# A minibinder for a dystroglycan-type cadherin-like domain-containing protein

The target is a dystroglycan-type cadherin-like domain-containing protein from Actinomycetes.

Target sequence: MADQTMLQGTNREAVRVALTGAVRTAPVGTPIVGTDESYNTEVHRQEGYLSPDGVEVSFDENRQDFIPWQEASAIRTDIIEATTAIAYTMWETGPGKLAEYLGVPQSEIEDLAHGGVGFFTGGLPEFDNLQTIIDMFDKGKHQRTTFLQTQIAERGSITMNKEGVYGLQVTRNVYPAGPEYATVAPEAVGKTAWWEFNKNWKDASQISTGTDGTTPLSIASGAVPSGTVGTAYSHSFVAAGGMSPYTWTVSAGELPAGLSLAADGTVSGTPTAAGTEGLTVRVADANGLFATRALEMTVDPE

Starting binder sequence: SEEEEREILERLRPFFLNFKHNLKEWLKEDPGMTKEEAKEIMYEAFRFLGGDDFSPEERKIAKELIDEFIDEAYDEIMEELQ

Computed backbone of the complex, before any changes:
């Protein structure tokens, strides 16, 4: 089995892989929360989890389609010049969040005599300007993108999958940050988004496909000593490349009876039967890259 | 309690289903990934993506639910991929 990593080929694969993610909102002007910081649940409201389709970010570099005299306020004039749009689908299971998505106030959700809930829709919607934060996570890699000022442009289709999850499609226009950020994040004024990546993104170098900067993860090919029935045995596998720490497992076959493999790569124990066992060891690094080595272990008779 | 566990499960169901989808893709690329590795990845994702919205006691329950979810989903996926 060749060395294989999910992300060692290109950074584009990291961006395009379906990621576990979440969407939050906060008032415009809220301080930006770094990837190493916790949210304040009184300020940051979780809106839902991203579907496996992730987020589409669109840029409008040549757009001249706003009509300023149709807007009644100075802030609307500034906001009309949207430079970015984001589109995503949130997954949700409850009627409360569905009602909220549809613009139904919590007070208008009725408890019904049979124990269920109901609500009407079709009221006049209002779209607030909100900071919108998208967290995406993939095997320790964490991206947090803070869109500094957004407004819902449209709420798309509502779908329900076979597992009872609503797909709540949203498109938000992203506008440049206004003066609400002048004190808390003066560098953000006039910008649309802050893109933050945790330290695990820094190893963007690739393996196996000619990526500069790092050695591909591999398992050293040195001889594995034979054991003897009844004699304490110890041998440690060695990995090179990738990002430590390493985690070792047996991915195929079995160790000889009486021996076990620790996560640190040490095979130890006292063998109980003579013979030769074929096995494959696997090492994973801190970023989820892995390598394997097929080998045989021999235990000699007492 | 059972009632607390049910409420937490409902809050986590979209996260669980999203994670199951990702886990399937990861196991296609790395069939040697163990259940224990999958659980650790899910604990990390939970911590970064929503764990702060739960009390310490709710996080303990969520971790138990993650364990049960992975035990079932991992075996199901591995059967599908054989």
């Amino acid at each position: 089995m060749a060395d294989q990593t999910m992300l060692q080929g290109t950074n584009r694969e990291a961006v395009r892989v379906a990621l576990t993610g979440a969407v939050r909102t906060a008032p415009v002007g809220t301080p930006i929360v770094g990837t190493d910081e916790s949210y304040n649940t009184e300020v940051h409201r979780q809106e839902g989890y991203l579907s496996p389709d992730g987020v589409e970010v669109s840029f409008d570099e040549n757009r001249q389609d706003f009509i300023p005299w149709q807007e009644a306020s100075a802030i609307r004039t500034d906001i009309i010049e949207a430079t970015t749009a984001i589109a995503y689908t949130m997954w949700e299971t409850g009627p409360g969040k569905l009602a909220e998505y549809l613009g139904v106030p919590q007070s208008e959700i009725e408890d019904l005599a049979h124990g269920g809930v109901g609500f009407f829709t079709g009221g006049l919607p209002e779209f607030d300007n909100l900071q919108t934060i998208i967290d995406m996570f993939d095997k320790g890699k964490h991206q947090r993108t803070t869109f500094l000022q957004t407004q819902i442009a449209e709420r798309g289709s509502i779908t329900m999958n076979k597992e009872g999850v609503y797909g709540l499609q949203v498109t938000r226009n992203v506008y440049p940050a206004g003066p609400e950020y002048a004190t808390v994040a003066p560098e953000a004024v006039g910008k649309t988004a802050w893109w933050e990546f945790n330290k695990n993104w820094k190893d963007a170098s690739q393996i196996s496909t000619g990526t500069d900067g790092t050695t591909p993860l591999s398992i050293a090919s040195g001889a594995v000593p034979s054991g003897t029935v009844g004699t304490a045995y110890s041998h440690s596998f060695v990995a090179a490349g990738g990002m430590s720490p390493y985690t070792w497992t047996v991915s195929a076959g079995e160790l000889p009876a009486g021996l076990s493999l620790a996560a640190d790569g040490t095979v130890s124990g006292t063998p109980t039967a003579a013979g030769t066992e074929g096995l494959t060891v696997r090492v994973a690094d801190a970023n989820g890259l892995f390598a394997t080595r097929a080998l045989e272990m021999t235990v000699d008779p007492e | 309690s059972e009632e607390e566990e049910r409420e937490i499960l409902e809050r986590l169901r979209p996260f669980f289903l999203n994670f199951k989808h990702n886990l399937k893709e990861w196991l296609k690329e790395d069939p040697g990934m163990t259940k224990e590795e999958a659980k650790e990845i899910m604990y990390e994702a939970f911590r970064f993506l929503g764990g702060d919205d739960f009390s310490p006691e709710e996080r303990k329950i969520a971790k138990e639910l993650i364990d049960e979810f992975i035990d079932e989903a991992y075996d199901e996926i591995m059967e599908e991929l054989q």

All structures and outcomes here are computed rather than measured, with each effect drawn from a comparison of predicted interfaces.

## The helices and their connecting loop

After the binder substitutions L to V at position 17, H to N at 21, E to N at 29 and G to R at 32, predicted affinity is far lower. In the starting design, which remains the baseline, binder L17 rests on target W91 and binder H21 on target P52. Shorter side chains may weaken this packing, but the mutant has no reliable placement on the target, and no single substitution can be blamed.

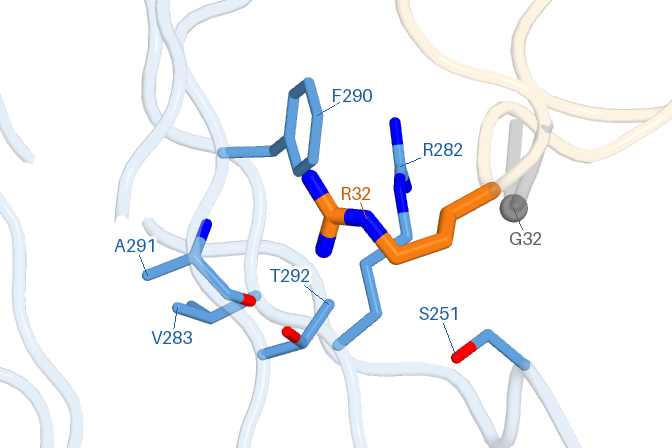
G to R at position 32, overlaid on the earlier pose near target S251, R282 and F290, with the old side chain gray, the new one orange and target residues blue. Throughout, dashed lines are the polar contacts of just the one model drawn; the discussion ignores those that don't recur across predictions.

F to I at position 48 is predicted to make a far poorer binder than the baseline. On helix 2, binder F48 lies against target F137 and H142, whereas the mutant cannot be docked with confidence. The aromatic ring seems to matter in this sequence context.

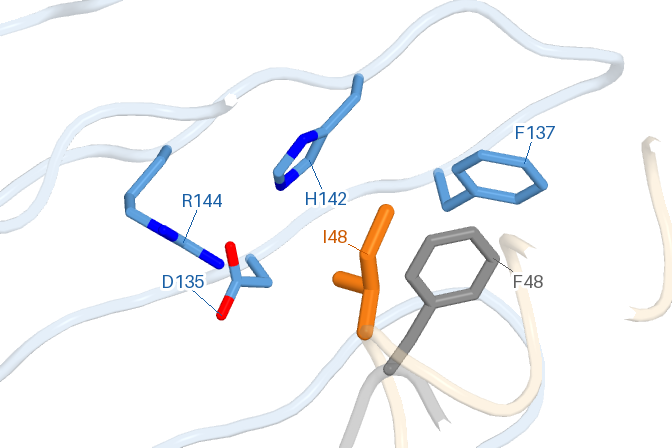
F to I at position 48, beside target F137 and H142.

The likely effect of W to H at position 26, D to Y at 30, G to Y at 32 and F to T at 48 is that predicted binding gets much weaker. Besides replacing F48, this mutant shrinks the ring touching target K139 and removes the charge paired with target R282. Any of these could contribute, and no dependable complex emerges.

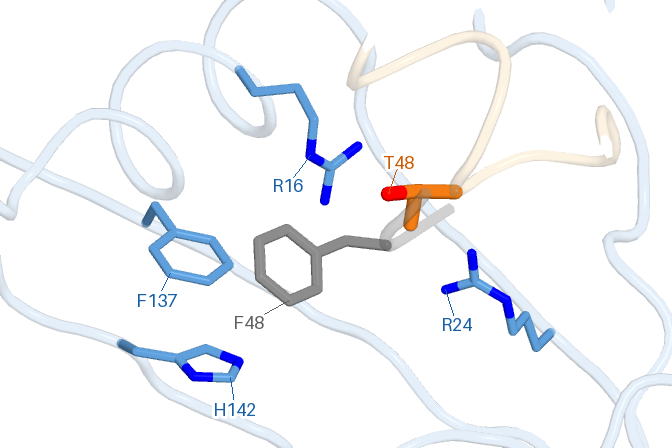
F to T at position 48, with target R24, F137 and H142.

The predicted outcome of N to P at position 18, E to Q at 44, F to I at 48 and D to A at 52 is a large loss of binding. Binder N18 hydrogen-bonds to target T20 and L50, binder D52 to target S38, and the other two residues touch target F137. Proline may distort helix 1, although the mutant's placement is too uncertain to show a cause.

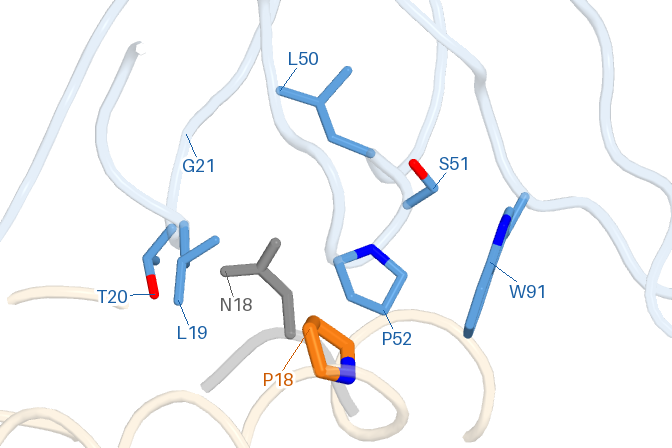
N to P at position 18, near target T20, L50 and W91.

Combining E to L at position 4, N to T at 22 and W to D at 26 appears highly detrimental to modelled binding. Position 4 makes no lasting contact either way. Binder T22 only grazes target T20, where asparagine forms a hydrogen bond, and binder D26 loses tryptophan's packing against target K139. The salt bridges from binder D30 and E37 to target R282 also disappear.

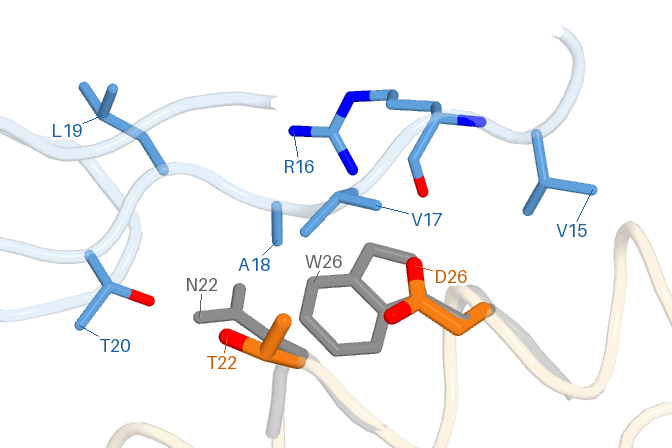
N to T at position 22 and W to D at 26, near target R16, L19 and T20, with the old binder overlaid on the new pose.

## The loop after helix 2 and nearby helix contacts

With D to N at position 52, predicted binding gets worse. This loop residue stays against target S38 but moves its hydrogen bond to the backbone of target Y39. Both salt bridges to target R282 are lost again, which may matter more than the local exchange.

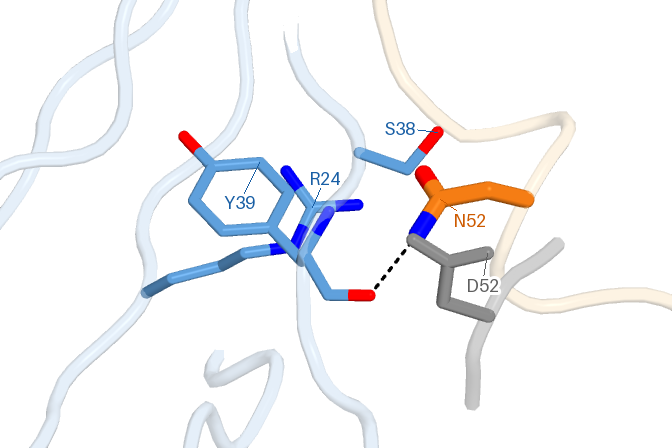
D to N at position 52, with target R24, S38 and Y39.

After E to L at position 10, P to F at 14 and A to V at 45, computed affinity is far lower. Binder E10 only skims target T93, but binder P14 nestles among target Y49, W91, E92 and T93, and binder A45 meets target F137. Larger side chains may crowd these sites, though there is no trustworthy pose to check.

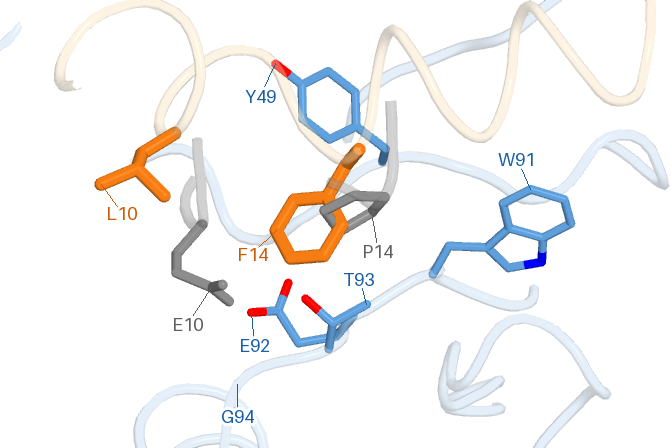
P to F at position 14 and E to L at 10, near target Y49, W91 and T93.

E to F at position 10, P to K at 14 and L to Y at 49 are expected to give a much poorer binder. Binder L49 fills a patch formed by target T20, G21, A22, D135 and F137. Tyrosine may be too bulky there, or lysine ill suited to position 14, but the mutant's contacts cannot be resolved.

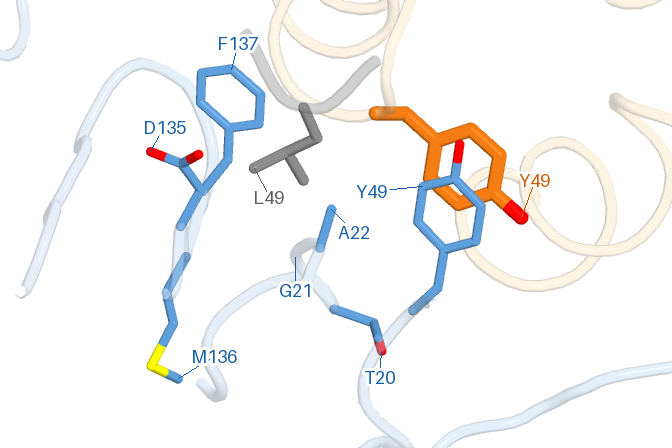
L to Y at position 49, among target T20, A22, D135 and F137.

The likely effect of G to W at position 50 is that modelled binding gets much weaker. Glycine only brushes target R24, Q46 and Y49, while tryptophan packs against and hydrogen-bonds to that tyrosine. However, the binder shifts and loses its hold on target R282 and F290. Accommodating the large ring apparently costs more than it gains, and the starting design is still the baseline.

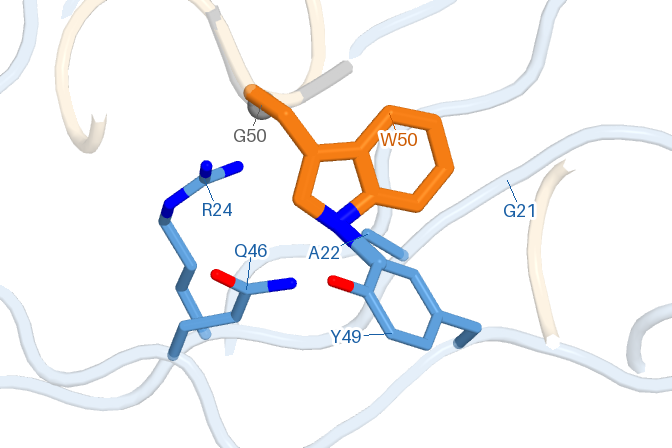
G to W at position 50, beside target R24, Q46 and Y49.

## The face of helix 1 and its neighbours

The predicted outcome of W to Y at position 26 is improved engagement of the target. Tyrosine keeps tryptophan's contact with target K139, adds packing against target R16 and A18, and hydrogen-bonds to target D138. A ring tipped with a hydroxyl seems to suit this partly charged surface, since it can both cover nonpolar atoms and donate to a carboxylate. This mutant becomes the baseline.

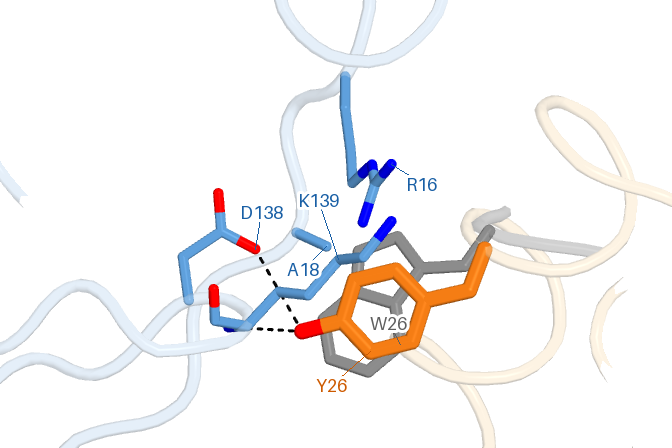
W to Y at position 26, among target R16, A18, D138 and K139, with the old binder overlaid on the new pose.

Together, P to A at position 14, N to T at 22, E to N at 40 and E to Q at 44 appear beneficial to predicted binding. Binder A14 keeps contact with target W91 but releases target Y49. Binder T22 retains the hydrogen bond to target T20 while losing target A18 and L19, and position 40 remains without a steady partner.

Binder Q44 still touches target F137 and adds a hydrogen bond to the backbone of target A286, plausibly because an amide can donate where glutamate cannot. Elsewhere, the backbone of binder G32 bonds to target R282, and binder I41 reaches target G288. The credit cannot be divided, and all four substitutions enter the baseline.

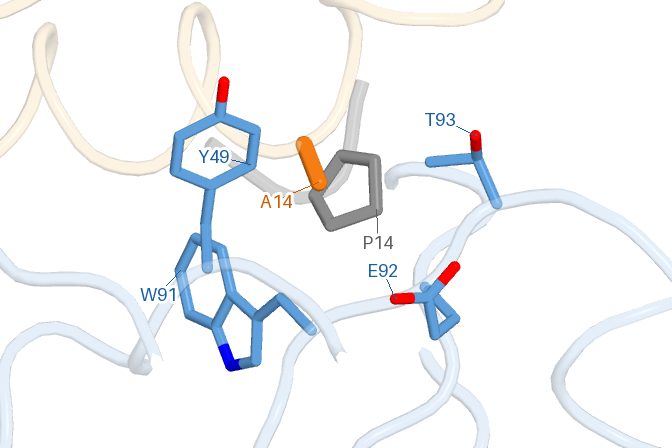
P to A at position 14, beside target Y49 and W91.

When it comes to L to V at position 12, F to M at 15, N to R at 18 and I to V at 41, modelled binding gets far worse. Binder L12 is peripheral, but binder F15 covers target T20 and Y49, binder N18 bonds to the target backbone at L19 and L50, and binder I41 meets target K139 and G288. Arginine may be too long for its site, but without a credible pose this is conjecture.

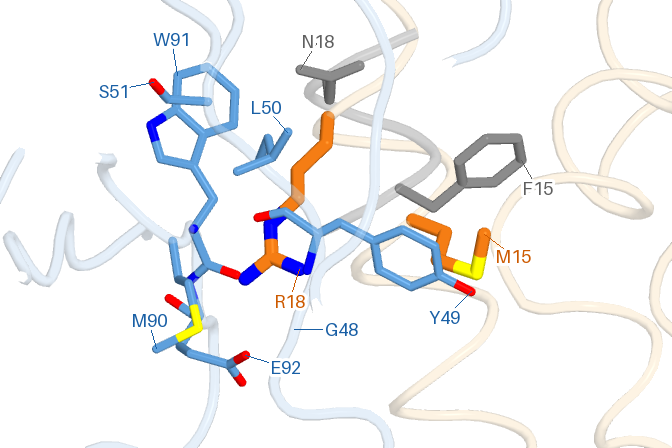
N to R at position 18 and F to M at 15, overlaid on the earlier pose near target Y49, L50 and W91.

After F to M at position 19, E to R at 29, D to Q at 30 and D to E at 52, expected affinity is much lower. Binder F19 and E29 make only glancing contacts, while binder D52 holds target S38 and Y39. Neutralizing binder D30 and adding an adjacent arginine may disfavor the approach to positively charged target R282, although the mutant's position is uncertain.

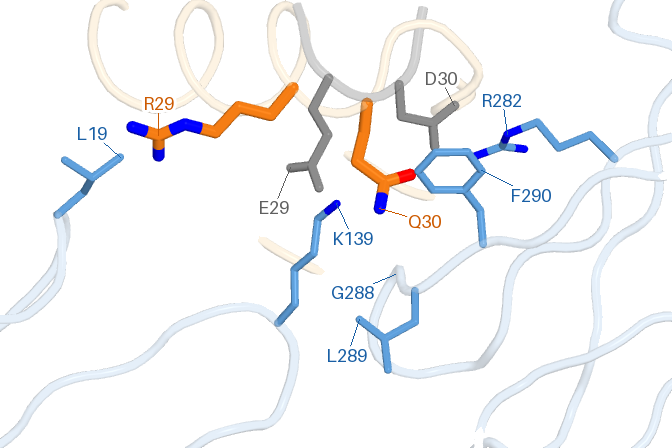
E to R at position 29 and D to Q at 30, overlaid on the earlier pose near target K139, R282 and F290.

E to F at position 10, N to A at 18 and F to I at 48 are predicted to make a better binder than the baseline. Binder F10 settles against target G94, where glutamate hardly reaches the surface. Binder A18 gives up asparagine's hydrogen bonds but stays on target W91, and binder I48 preserves the packing against target F137 and H142. Binder A14 gains target E92, while binder L49 loses target M136.

All three substitutions are carried forward. Isoleucine at 48 is strongly unfavorable alone in the starting design, so its cost seems to be removed or outweighed by other substitutions. The contacts do not reveal which.

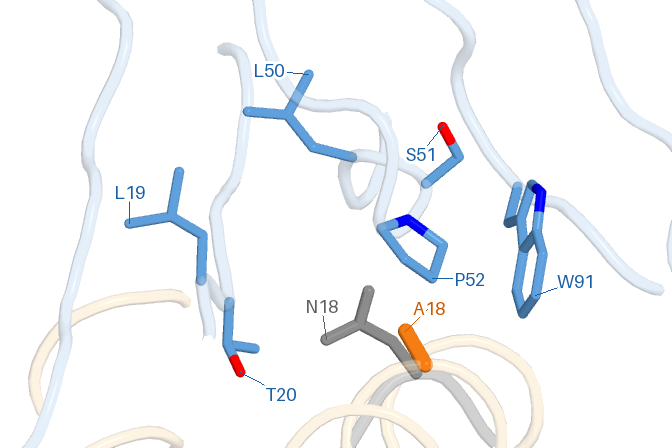
N to A at position 18, near target L19, L50 and W91.

## Around target R282, T20 and Y49

The likely effect of Y to L at position 26, D to M at 30, E to K at 37 and L to N at 49 is that predicted binding gets far weaker. The mutant removes the hydroxyl that reaches target D138 and both acidic partners of target R282, and it puts a polar amide in leucine's packing site. No convincing complex remains to distinguish these costs.

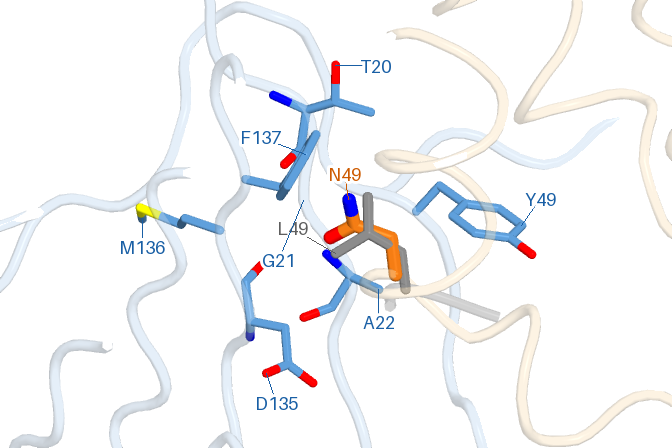
L to N at position 49, overlaid on the earlier pose near target T20, A22 and F137.

The computed outcome of F to D at position 15 is a large loss of binding. Phenylalanine spans target T20 and Y49, but aspartate touches only the latter, and packing against target A22, E92 and G288 is lost elsewhere. A short, charged side chain is probably a poor replacement for a broad nonpolar ring here.

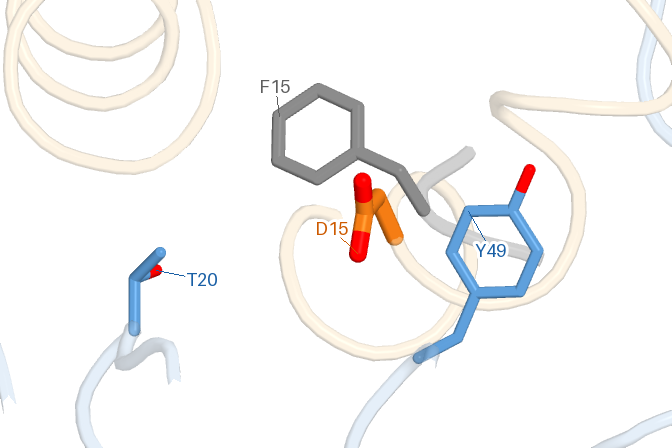
F to D at position 15, with target T20 and Y49.

G to A at position 50 appears inconsequential for predicted binding. Alanine turns a faint contact with target Y49 into packing, and binder N40 gains a hydrogen bond to the backbone of target A286. A methyl group seems to fit where tryptophan disrupts, but the added contacts bring no clear benefit, so the baseline keeps glycine.

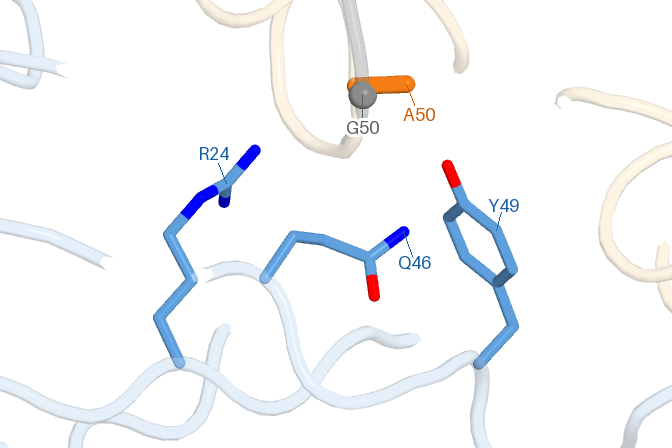
G to A at position 50, beside target R24, Q46 and Y49.

## The whole interface

The best design carries binder F10, A14, A18, T22, Y26, N40, Q44 and I48, and it is predicted to bind far better than the start, with a confidently modelled interface.

Final binder sequence: SEEEEREILFRLRAFFLAFKHTLKEYLKEDPGMTKEEAKNIMYQAFRILGGDDFSPEERKIAKELIDEFIDEAYDEIMEELQ

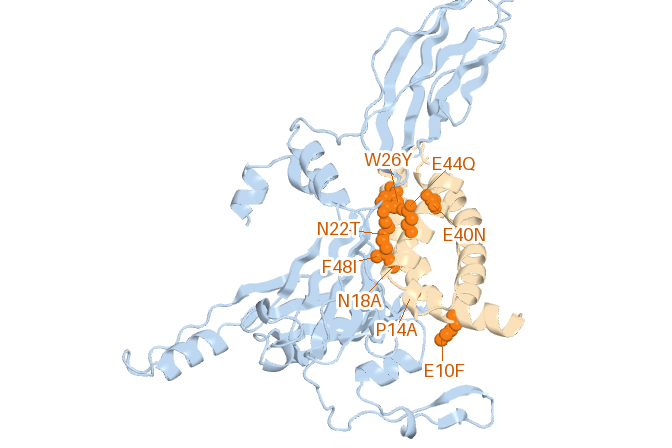
The final complex, with the target pale blue, the binder pale orange and side chains that differ from the start as orange spheres.

The predictions favor a nonpolar centre, with binder F15 across target T20 and Y49, binder L49 on the patch around target A22 and F137, and binder A45 and I48 against that same phenylalanine. Small residues at binder positions 14 and 18 suit target W91, although they, like F10 and I48, are supported only in combination.

Around this centre, the predictions favor matched polar groups. Tyrosine at binder position 26, bonding to target D138, is the only gain isolated by a single substitution. Acidic binder D30 and E37 pair with target R282, and binder D53 with target R24, while binder T22, Q44 and D52 hydrogen-bond to target T20, A286 and Y39, respectively.

They disfavor aspartate at binder position 15, tryptophan at 50 and asparagine at 52. Combined substitutions also caution against bulk at 14, proline or arginine at 18, replacing leucine at 49, and giving up the salt bridges to target R282.